# Reshaping a minibinder for an Enterococcus PemK/MazF toxin

The target is a PemK/MazF family toxin from a type II toxin-antitoxin system of Enterococcus.

Target sequence: MPNRSLIGTIRNTRMPYYDIQTDKVAFKARPVLIIGVENDRGMTDLTVVPVSKISDSRRIIENSDIKLDKSIYPLCNLKEPVSYIRASKLSTVSSKDTSKNEICNLKECYSDFYEEILSAVKFYINGL

Starting minibinder: QNFSKYYSEDVLDWMYEDYKKTGDLEKVALAYFQGLYEDEDEEEQGYSEENLSLEQRKEYEQLIKMFEKFIKKKEAQQ

Backbone model:
């Protein structure tokens, strides 16, 4: 399967974090939405935005944090009833650190919603 | 319900590689469990079982058992 098939899917990525308790770098897994791929074949860098719980509504970034409500989008398969796609927090990850297991295909299952997310990303980029 | 979607075999492989480095099965499992419940803006905390609700603890204990089984499988293949 070409890497372009990853676009629009939510998958876990392996992420480093600093563990204060051990004073060392450790690892965790976080879900991301893949919005771009660099190379269509082989190992590649991916452009992603985070999928996150945001408990404090004051931290929600207007026009950039897109609400993913499981009651509206039941095929999203996320653990939290409400998650946010953080369209302004783009990053690059390696396909090596990205799970082959698809959590959800937003582009296929909820194409209008996926296009809304892409619009939010483009809006953010245009304002830089 | 969605437990297997988050702790697929490749995620368990990541956990196993981390376990090999630290020797601390529970700390690795906790990081991979609580990371999914973490607010994006709270990245500096150490993960602790004390922060788990009763429901979360049941799920965490399922992950521990799954991870222990995976470790046995990996080590039996050596």
């Amino acid at each position: 399967m070409p890497n372009r098939s990853l676009i629009g899917t939510i998958r876990n990525t392996r992420m480093p974090y600093y563990d204060i308790q051990t004073d060392k770098v450790a690892f965790k897994a976080r879900p991301v939405l893949i919005i771009g791929v660099e190379n269509d074949r082989g190992m590649t860098d991916l452009t992603v935005v985070p999928v996150s719980k945001i408990s404090d509504s004051r931290r929600i970034i207007e026009n950039s944090d897109i609400k993913l409500d499981k009651s509206i989008y039941p095929l999203c398969n996320l653990k939290e009833p409400v998650s946010y796609i953080r369209a302004s927090k783009l990053s690059t990850v390696s396909s090596k650190d990205t799970s082959k297991n698809e959590i959800c295909n937003l582009k296929e299952c909820y194409s209008d919603f996926y296009e809304e997310i892409l619009s939010a990303v483009k809006f953010y980029i245009n304002g830089l | 319900q969605n437990f297997s979607k988050y702790y697929s075999e490749d995620v368990l492989d990541w956990m196993y590689e981390d376990y090999k480095k630290t020797g601390d099965l529970e700390k690795v499992a906790l990081a991979y469990f609580q990371g999914l419940y973490e607010d994006e803006d709270e990245e500096e905390q150490g993960y602790s079982e004390e922060n788990l609700s009763l429901e979360q603890r049941k799920e965490y204990e399922q992950l521990i058992k799954m991870f222990e089984k995976f470790i046995k499988k990996k080590e039996a293949q050596q």

All structures and binding changes here come from a computer model's assessment of each interface, not from measurement.

## 1. What do aromatic rings do at positions 36 and 39?

L36F/D39Y replaces the binder's Leu36, which rests on target Pro31, and its loop residue Asp39, which touches target Ile54 and hydrogen bonds to the Ser55 backbone. Predicted binding is essentially unchanged, so the starting design remains the reference, the design to beat. Phe36 lies against target Asn12, Ala29 and Lys79, while Tyr39 bonds to target Arg30 and Lys53. The new contacts may simply offset the old.

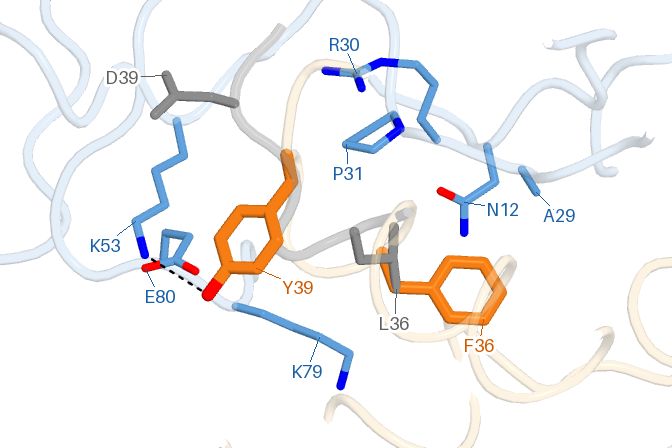
L36F/D39Y near target Asn12, Pro31, Lys53 and Lys79, with old side chains gray, new ones orange and target residues blue. These views use one predicted model apiece and draw its polar contacts as dashes; a bond that most other predictions lack is treated as absent in the text.

## 2. How does Y6S/G35Q fare?

The binder's loop residue Tyr6 leans on target Leu78 and Lys79, and its Gly35, in helix 2, makes a backbone hydrogen bond to target Arg30. The mutant is predicted to bind far more weakly. Ser6 keeps only a backbone bond to target Asn12, and Gln35 presses against target Ala29 and Arg30. Position 35 may have little room for a side chain, but either replacement could be responsible.

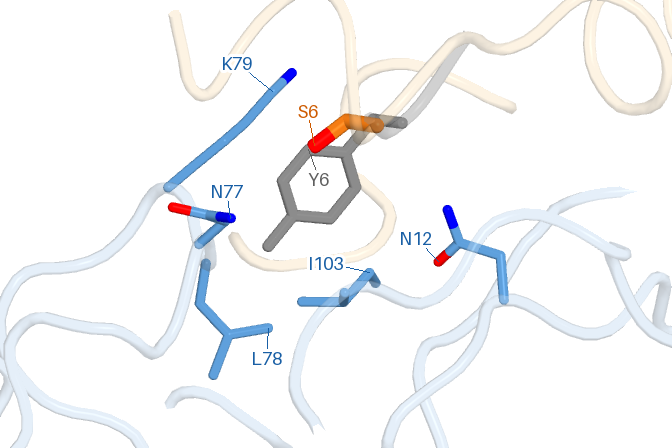
Y6S beside target Asn12, Leu78 and Lys79.

## 3. What follows from changing the charges at positions 2 and 18?

N2E/D18M alters binder Asn2, which touches target Asn77, and Asp18 in the binder's first helix, which forms a salt bridge with target Arg14 and contacts Phe27. The pair is predicted to be very harmful. No reliable bound arrangement emerges to inspect. Methionine cannot pair with arginine's charge, a plausible cause, though N2E may contribute.

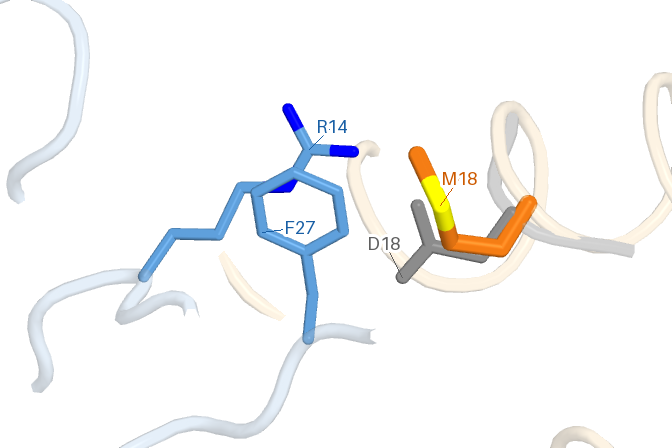
D18M laid onto the reference pose, near target Arg14 and Phe27.

## 4. Is there room for arginine at position 31?

A31R enlarges a helix 2 alanine that sits against target Tyr17. The replacement is predicted to be harmless, with no real gain. Arg31 keeps that contact and reaches target Ala26 and the Phe27 backbone, but binder Lys27 lets go of target Asp19, Gln21 and Thr22. This surface seems to accept a long side chain without rewarding it.

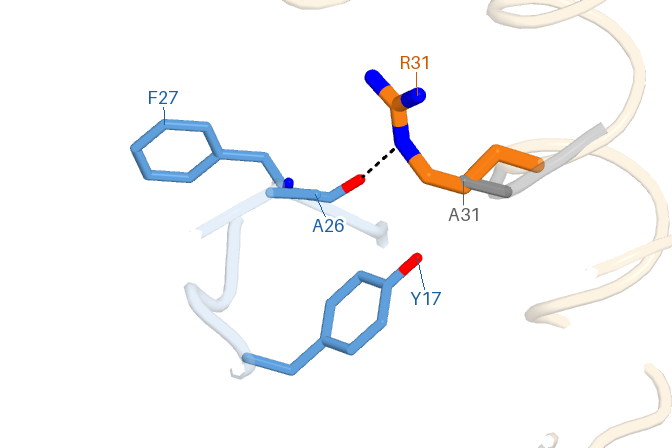
A31R with target Tyr17, Ala26 and Phe27.

## 5. What does K5H/A31G change?

Binder Lys5, in the opening loop, touches target Asn77 and bonds through its backbone to Asn101, while binder Ala31 meets target Tyr17. Predicted binding stays about the same. His5 keeps the lysine's partners, adding a bond to the target's Asn77 backbone and contact with Ile103, whereas Gly31 only grazes the surface. Together with A31R, this suggests that size matters little at position 31.

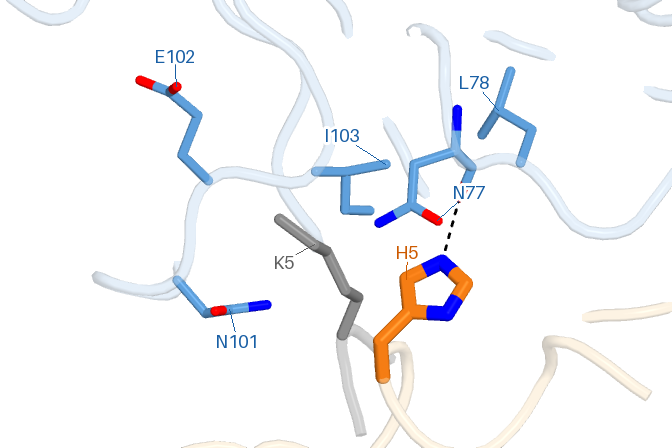
K5H among target Asn77, Asn101 and Ile103.

## 6. How much does binder Lys27 contribute?

K27S shortens a helix 2 lysine that forms a salt bridge with target Asp19, hydrogen bonds to Gln21 and touches Thr22. The mutant is expected to bind about as well as the reference, although Ser27 makes no lasting contact. Polar groups give up water to pair with each other, so the lysine's net contribution may be small.

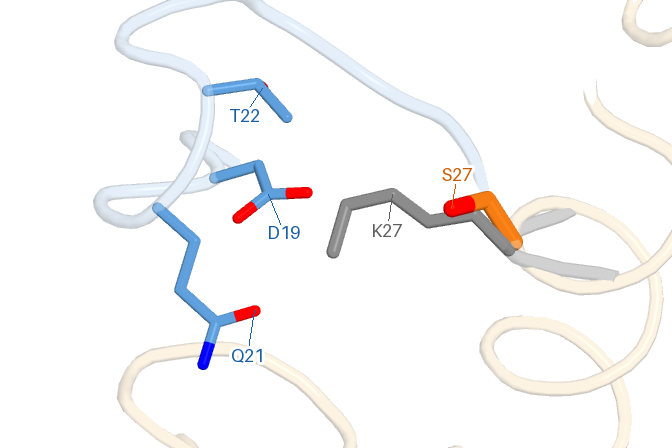
K27S opposite target Asp19, Gln21 and Thr22.

## 7. Can leucine stand in for binder Glu42?

E42L removes a helix 3 charge that pairs with target Arg59. Predicted binding is unchanged. Leu42 finds no steady partner, and contacts around it rearrange: binder Glu43 gains target Tyr17, for example, while binder Glu38 loses its salt bridge to target Lys28. These shifts may cancel out.

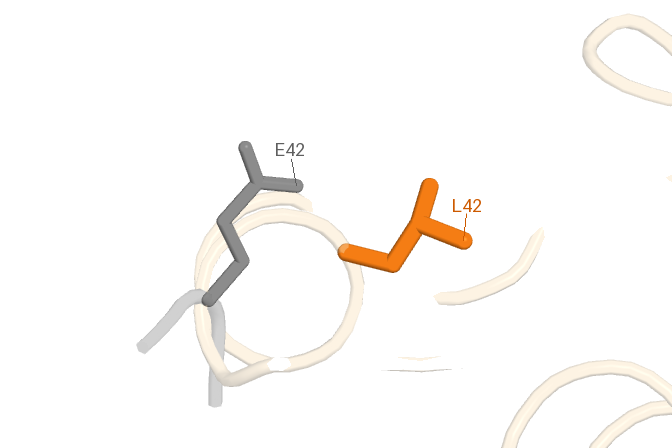
E42L with the old binder laid onto the new pose and no target residue close enough to draw.

## 8. Does the hydroxyl of binder Tyr32 matter?

Y32F trims a helix 2 residue lying against target Phe27, Lys28 and Ala29. The replacement is predicted to be harmless, but no improvement. Phe32 covers the same patch, which suggests that the ring does the work.

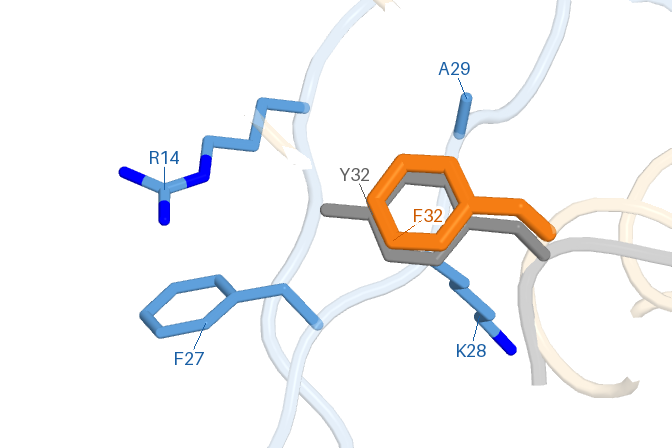
Y32F against target Phe27, Lys28 and Ala29.

## 9. What does a shorter acid do at position 40?

E40D changes a helix 3 glutamate that touches target Pro50 and hydrogen bonds to Ser52. Predicted binding holds level, and the starting design is still the reference. Asp40 instead makes a backbone-to-backbone bond with target Lys53, perhaps a fair exchange.

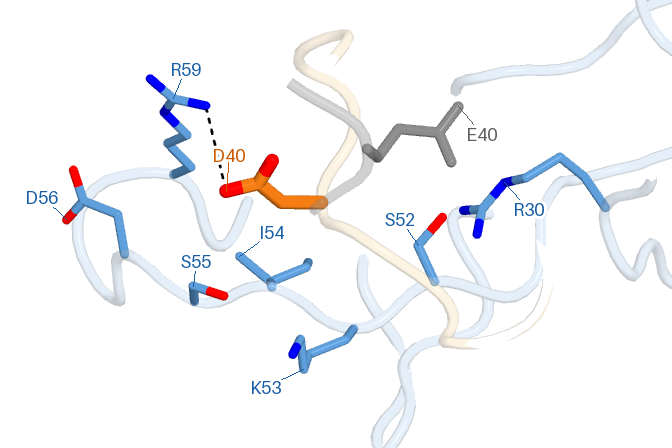
E40D near target Ser52, Lys53 and Arg59.

## 10. How does leucine compare with tyrosine at position 6?

Y6L removes the loop tyrosine that rests on target Leu78 and Lys79 and hydrogen bonds to the latter's backbone. The mutant is predicted to bind more tightly and becomes the reference.

Leu6 retains only the backbone bond to target Asn12. Elsewhere, binder Trp14 gains contact with that asparagine, and binder Asp39 with target Lys53. The contacts at position 6 do not explain the gain, though a smaller hydrophobic side chain may let its neighbors settle. Losing the ring is therefore unlikely to be the whole story of Y6S/G35Q.

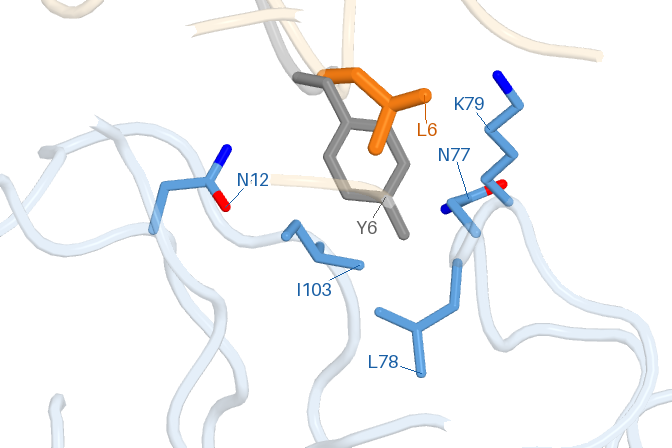
Y6L beside target Asn12, Leu78, Lys79 and Ile103.

## 11. What happens with glutamine at position 39?

In the Y6L reference, D39Q replaces an aspartate that touches target Lys53 and Ile54, hydrogen bonds to Ser55 and pairs with Arg59. Predicted binding is reduced. Gln39 merely brushes target Lys53 and Glu80, and binder Gly35 loses its bond to target Arg30. Unlike the earlier tyrosine, glutamine forms no substitute bonds, which may explain the difference.

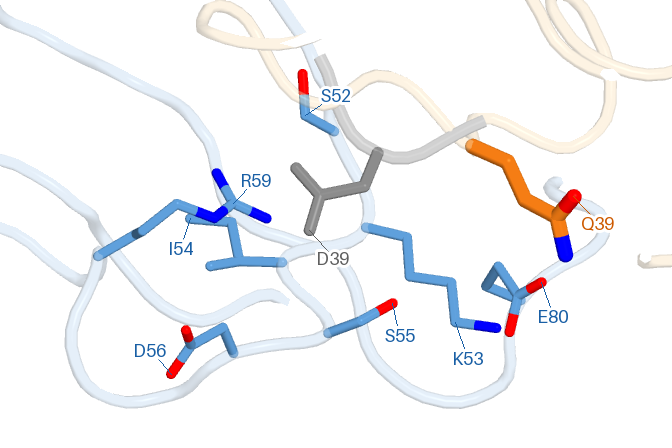
D39Q near target Lys53, Ser55, Arg59 and Glu80.

## 12. How does the loop after helix 2 respond to Y37Q/E38G?

Binder Tyr37 lies on target Lys79 and Glu80, while binder Glu38 forms a salt bridge with target Lys28 and a backbone bond to Arg30. The mutant is expected to be a stronger binder, and both replacements join Y6L in the reference.

Gln37 fits against target Pro31, Leu78 and Glu80. It hydrogen bonds to the target's Ser83 and the backbone of Lys79 and Glu80, and its own backbone pairs with that of target Lys53. Gly38 keeps the bond to target Arg30. An amide can both donate and accept hydrogen bonds, and glycine's flexibility may help place it, but their contributions cannot be separated.

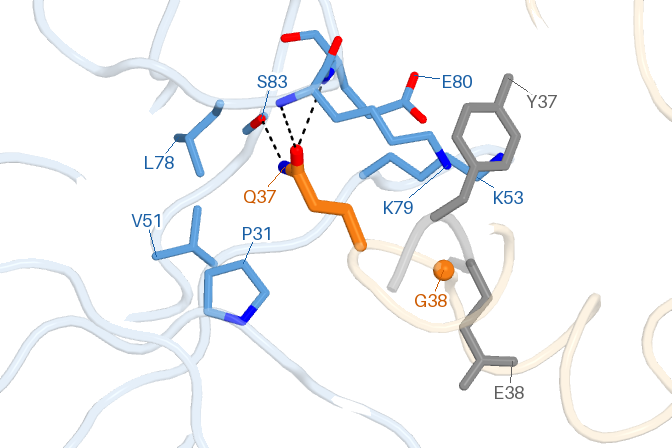
Y37Q/E38G with target Pro31, Lys53, Leu78, Lys79, Glu80 and Ser83.

## 13. What does E40D do beside the remodeled loop?

Binder Glu40 now forms a salt bridge with target Arg59. Here, shortening it is predicted to impair binding. Asp40 pairs with target Arg30 instead, and the binder's Leu6 and Leu36 lose touch with target Ile103 and Pro31, respectively. Glutamate's reach seems to matter once the loop has changed, so a neutral replacement need not stay neutral in a new background.

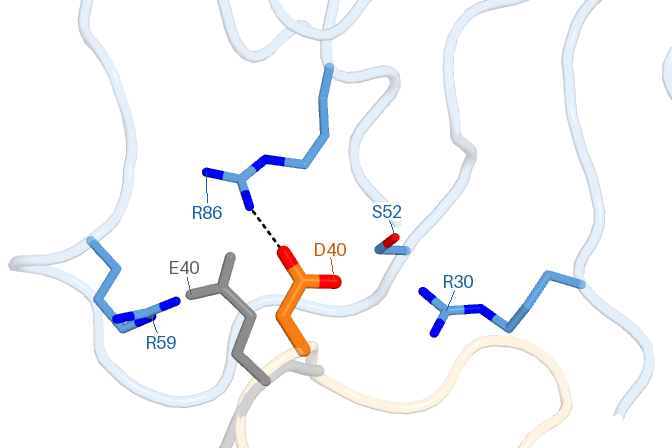
E40D near target Arg30 and Arg59.

## 14. How does D39Q behave in this background?

Binder Asp39 now hydrogen bonds to the side chain and backbone of target Ser55. With glutamine there, predicted binding is greatly reduced. The binder shifts on the target, Gln39 makes only glancing contact, and even distant binder Leu6 parts from target Asn12 and Leu78. Bonds from position 39 probably help hold the whole binder in register.

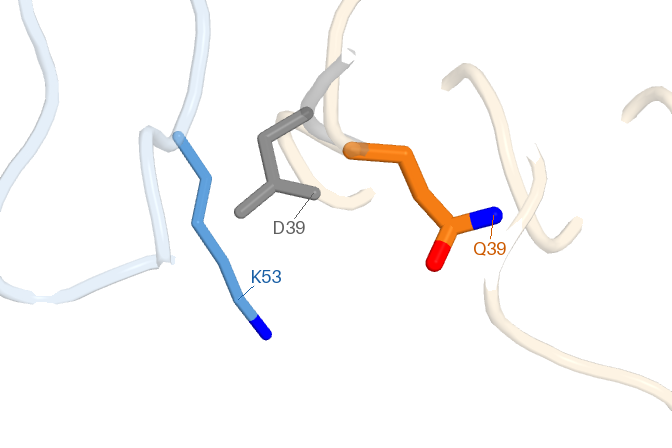
D39Q near target Lys53, with the old binder laid onto the new pose.

## 15. What is the effect of L36V/K74E?

Binder Leu36 spans target Ala29, Pro31 and Lys79, whereas Lys74, in the binder's fourth helix, has no regular target partner. The mutant is expected to be a weaker binder. Val36 reaches only target Ala29, and neighboring binder Gln37 loses target Pro31 and Lys53. Valine may be too short for a site that accepts leucine and, earlier, phenylalanine, though the charge reversal cannot be ruled out.

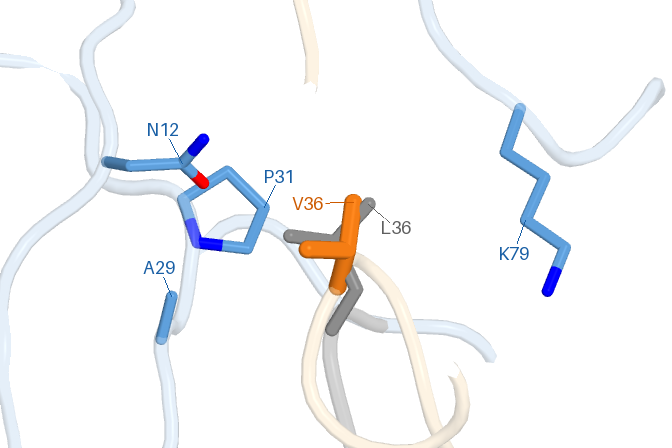
L36V among target Asn12, Ala29, Pro31 and Lys79.

## 16. Do positions 18 and 37 suit hydrophobic side chains?

D18I/Q37L replaces the aspartate paired with target Arg14 and the glutamine bonded to target Lys79, Glu80 and Ser83. The mutant is predicted to bind much more weakly, and the model cannot place it with confidence. Neither new side chain can form hydrogen bonds or salt bridges. N2E/D18M also removes Asp18 and ends similarly, which points to that residue without proving the case.

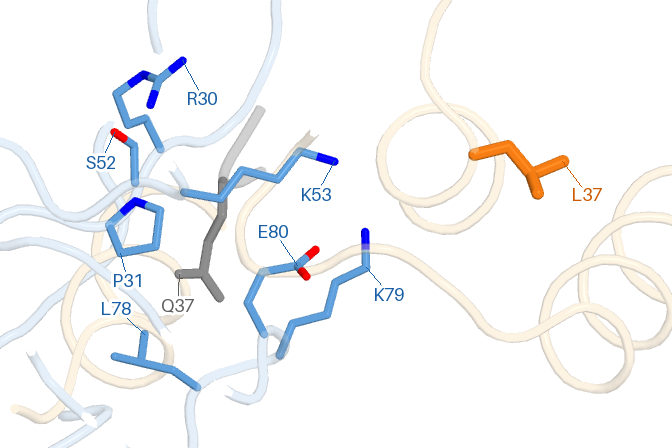
Q37L laid onto the reference pose, near target Pro31, Leu78, Lys79 and Glu80.

## 17. What does proline do at position 42?

E42P replaces a helix 3 glutamate that now forms a salt bridge with target Lys53. It is predicted to be very harmful. Pro42 has no stable contact, and the binder's Leu6, Val11 and Leu36 lose some packing. Since leucine is tolerated here in the starting design, proline may be distorting the helix, as it lacks a backbone amide hydrogen. The salt bridge could also matter more in this background.

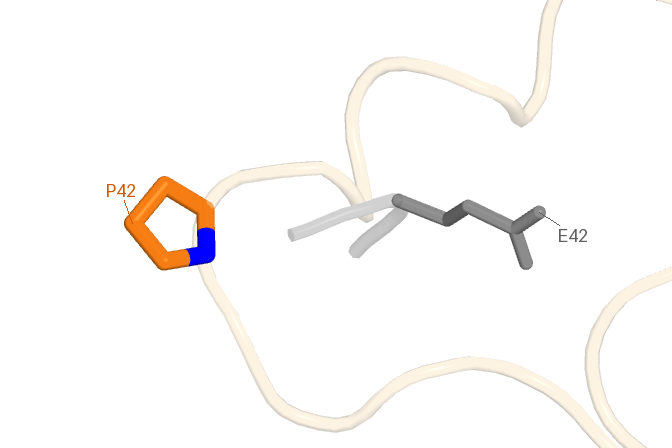
E42P with the old binder laid onto the new pose and no target residue near enough to show.

## 18. How does Q37V/E44D compare with the reference?

Binder Gln37 bonds to target Lys53, Lys79, Glu80 and Ser83, while Glu44, in the binder's third helix, only skims target Ile20. The pair is predicted to impair binding. Val37 touches just target Lys79, and Asp44 has no steady partner. Losing glutamine's hydrogen bonds is the likelier cause, although neither replacement is tested alone.

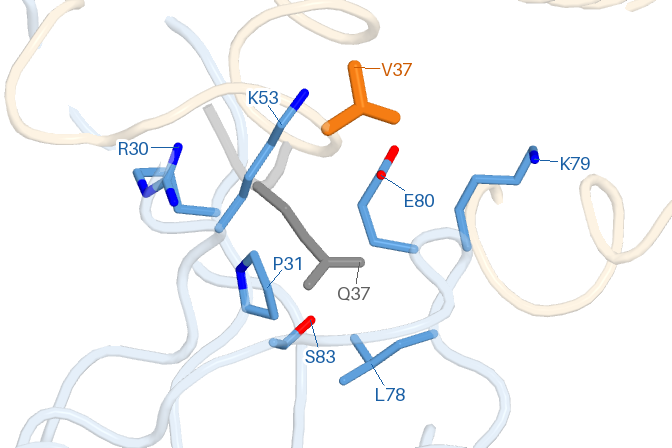
Q37V near target Pro31, Lys79, Glu80 and Ser83.

## What this target wants from a binder

The best design carries Y6L/Y37Q/E38G. Its interface is modelled with confidence, and it is predicted to bind far more tightly than the starting design.

Final sequence: QNFSKLYSEDVLDWMYEDYKKTGDLEKVALAYFQGLQGDEDEEEQGYSEENLSLEQRKEYEQLIKMFEKFIKKKEAQQ

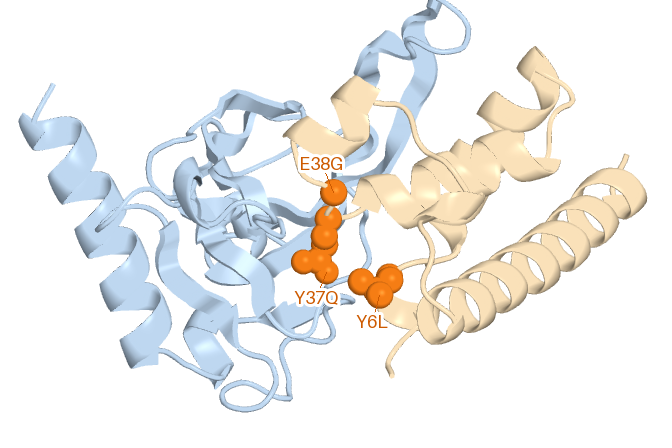
The final complex, with the target pale blue, the binder pale orange and the side chains changed by Y6L/Y37Q/E38G as orange spheres.

The predictions favor hydrophobic packing flanked by well-placed polar groups. Leucine is the best residue tried at binder position 6, where it ends up against target Leu78, Lys79 and Ile103. Either aromatic ring tried at position 32 covers target Phe27 through Ala29, and a large hydrophobic residue appears to suit position 36. Binder Trp14 lies across target Asn12 to Arg14 and Asp97 to Ser99, though no mutant tests it.

On the polar side, the predictions favor binder Gln37 with Gly38, bonding to target Ser83 and nearby backbone. They also favor keeping binder Asp39 at target Ser55, binder Glu40 at target Arg59 and, probably, binder Asp18 at target Arg14. Binder positions 5, 27 and 31 look permissive, at least in the starting design.

They disfavor glutamine at binder position 39, proline at 42 and, once the loop is remodeled, aspartate at 40. With less certainty, because the replacements come in pairs, they also argue against serine at 6, glutamine at 35, valine at 36 and aliphatic side chains at 18 or 37.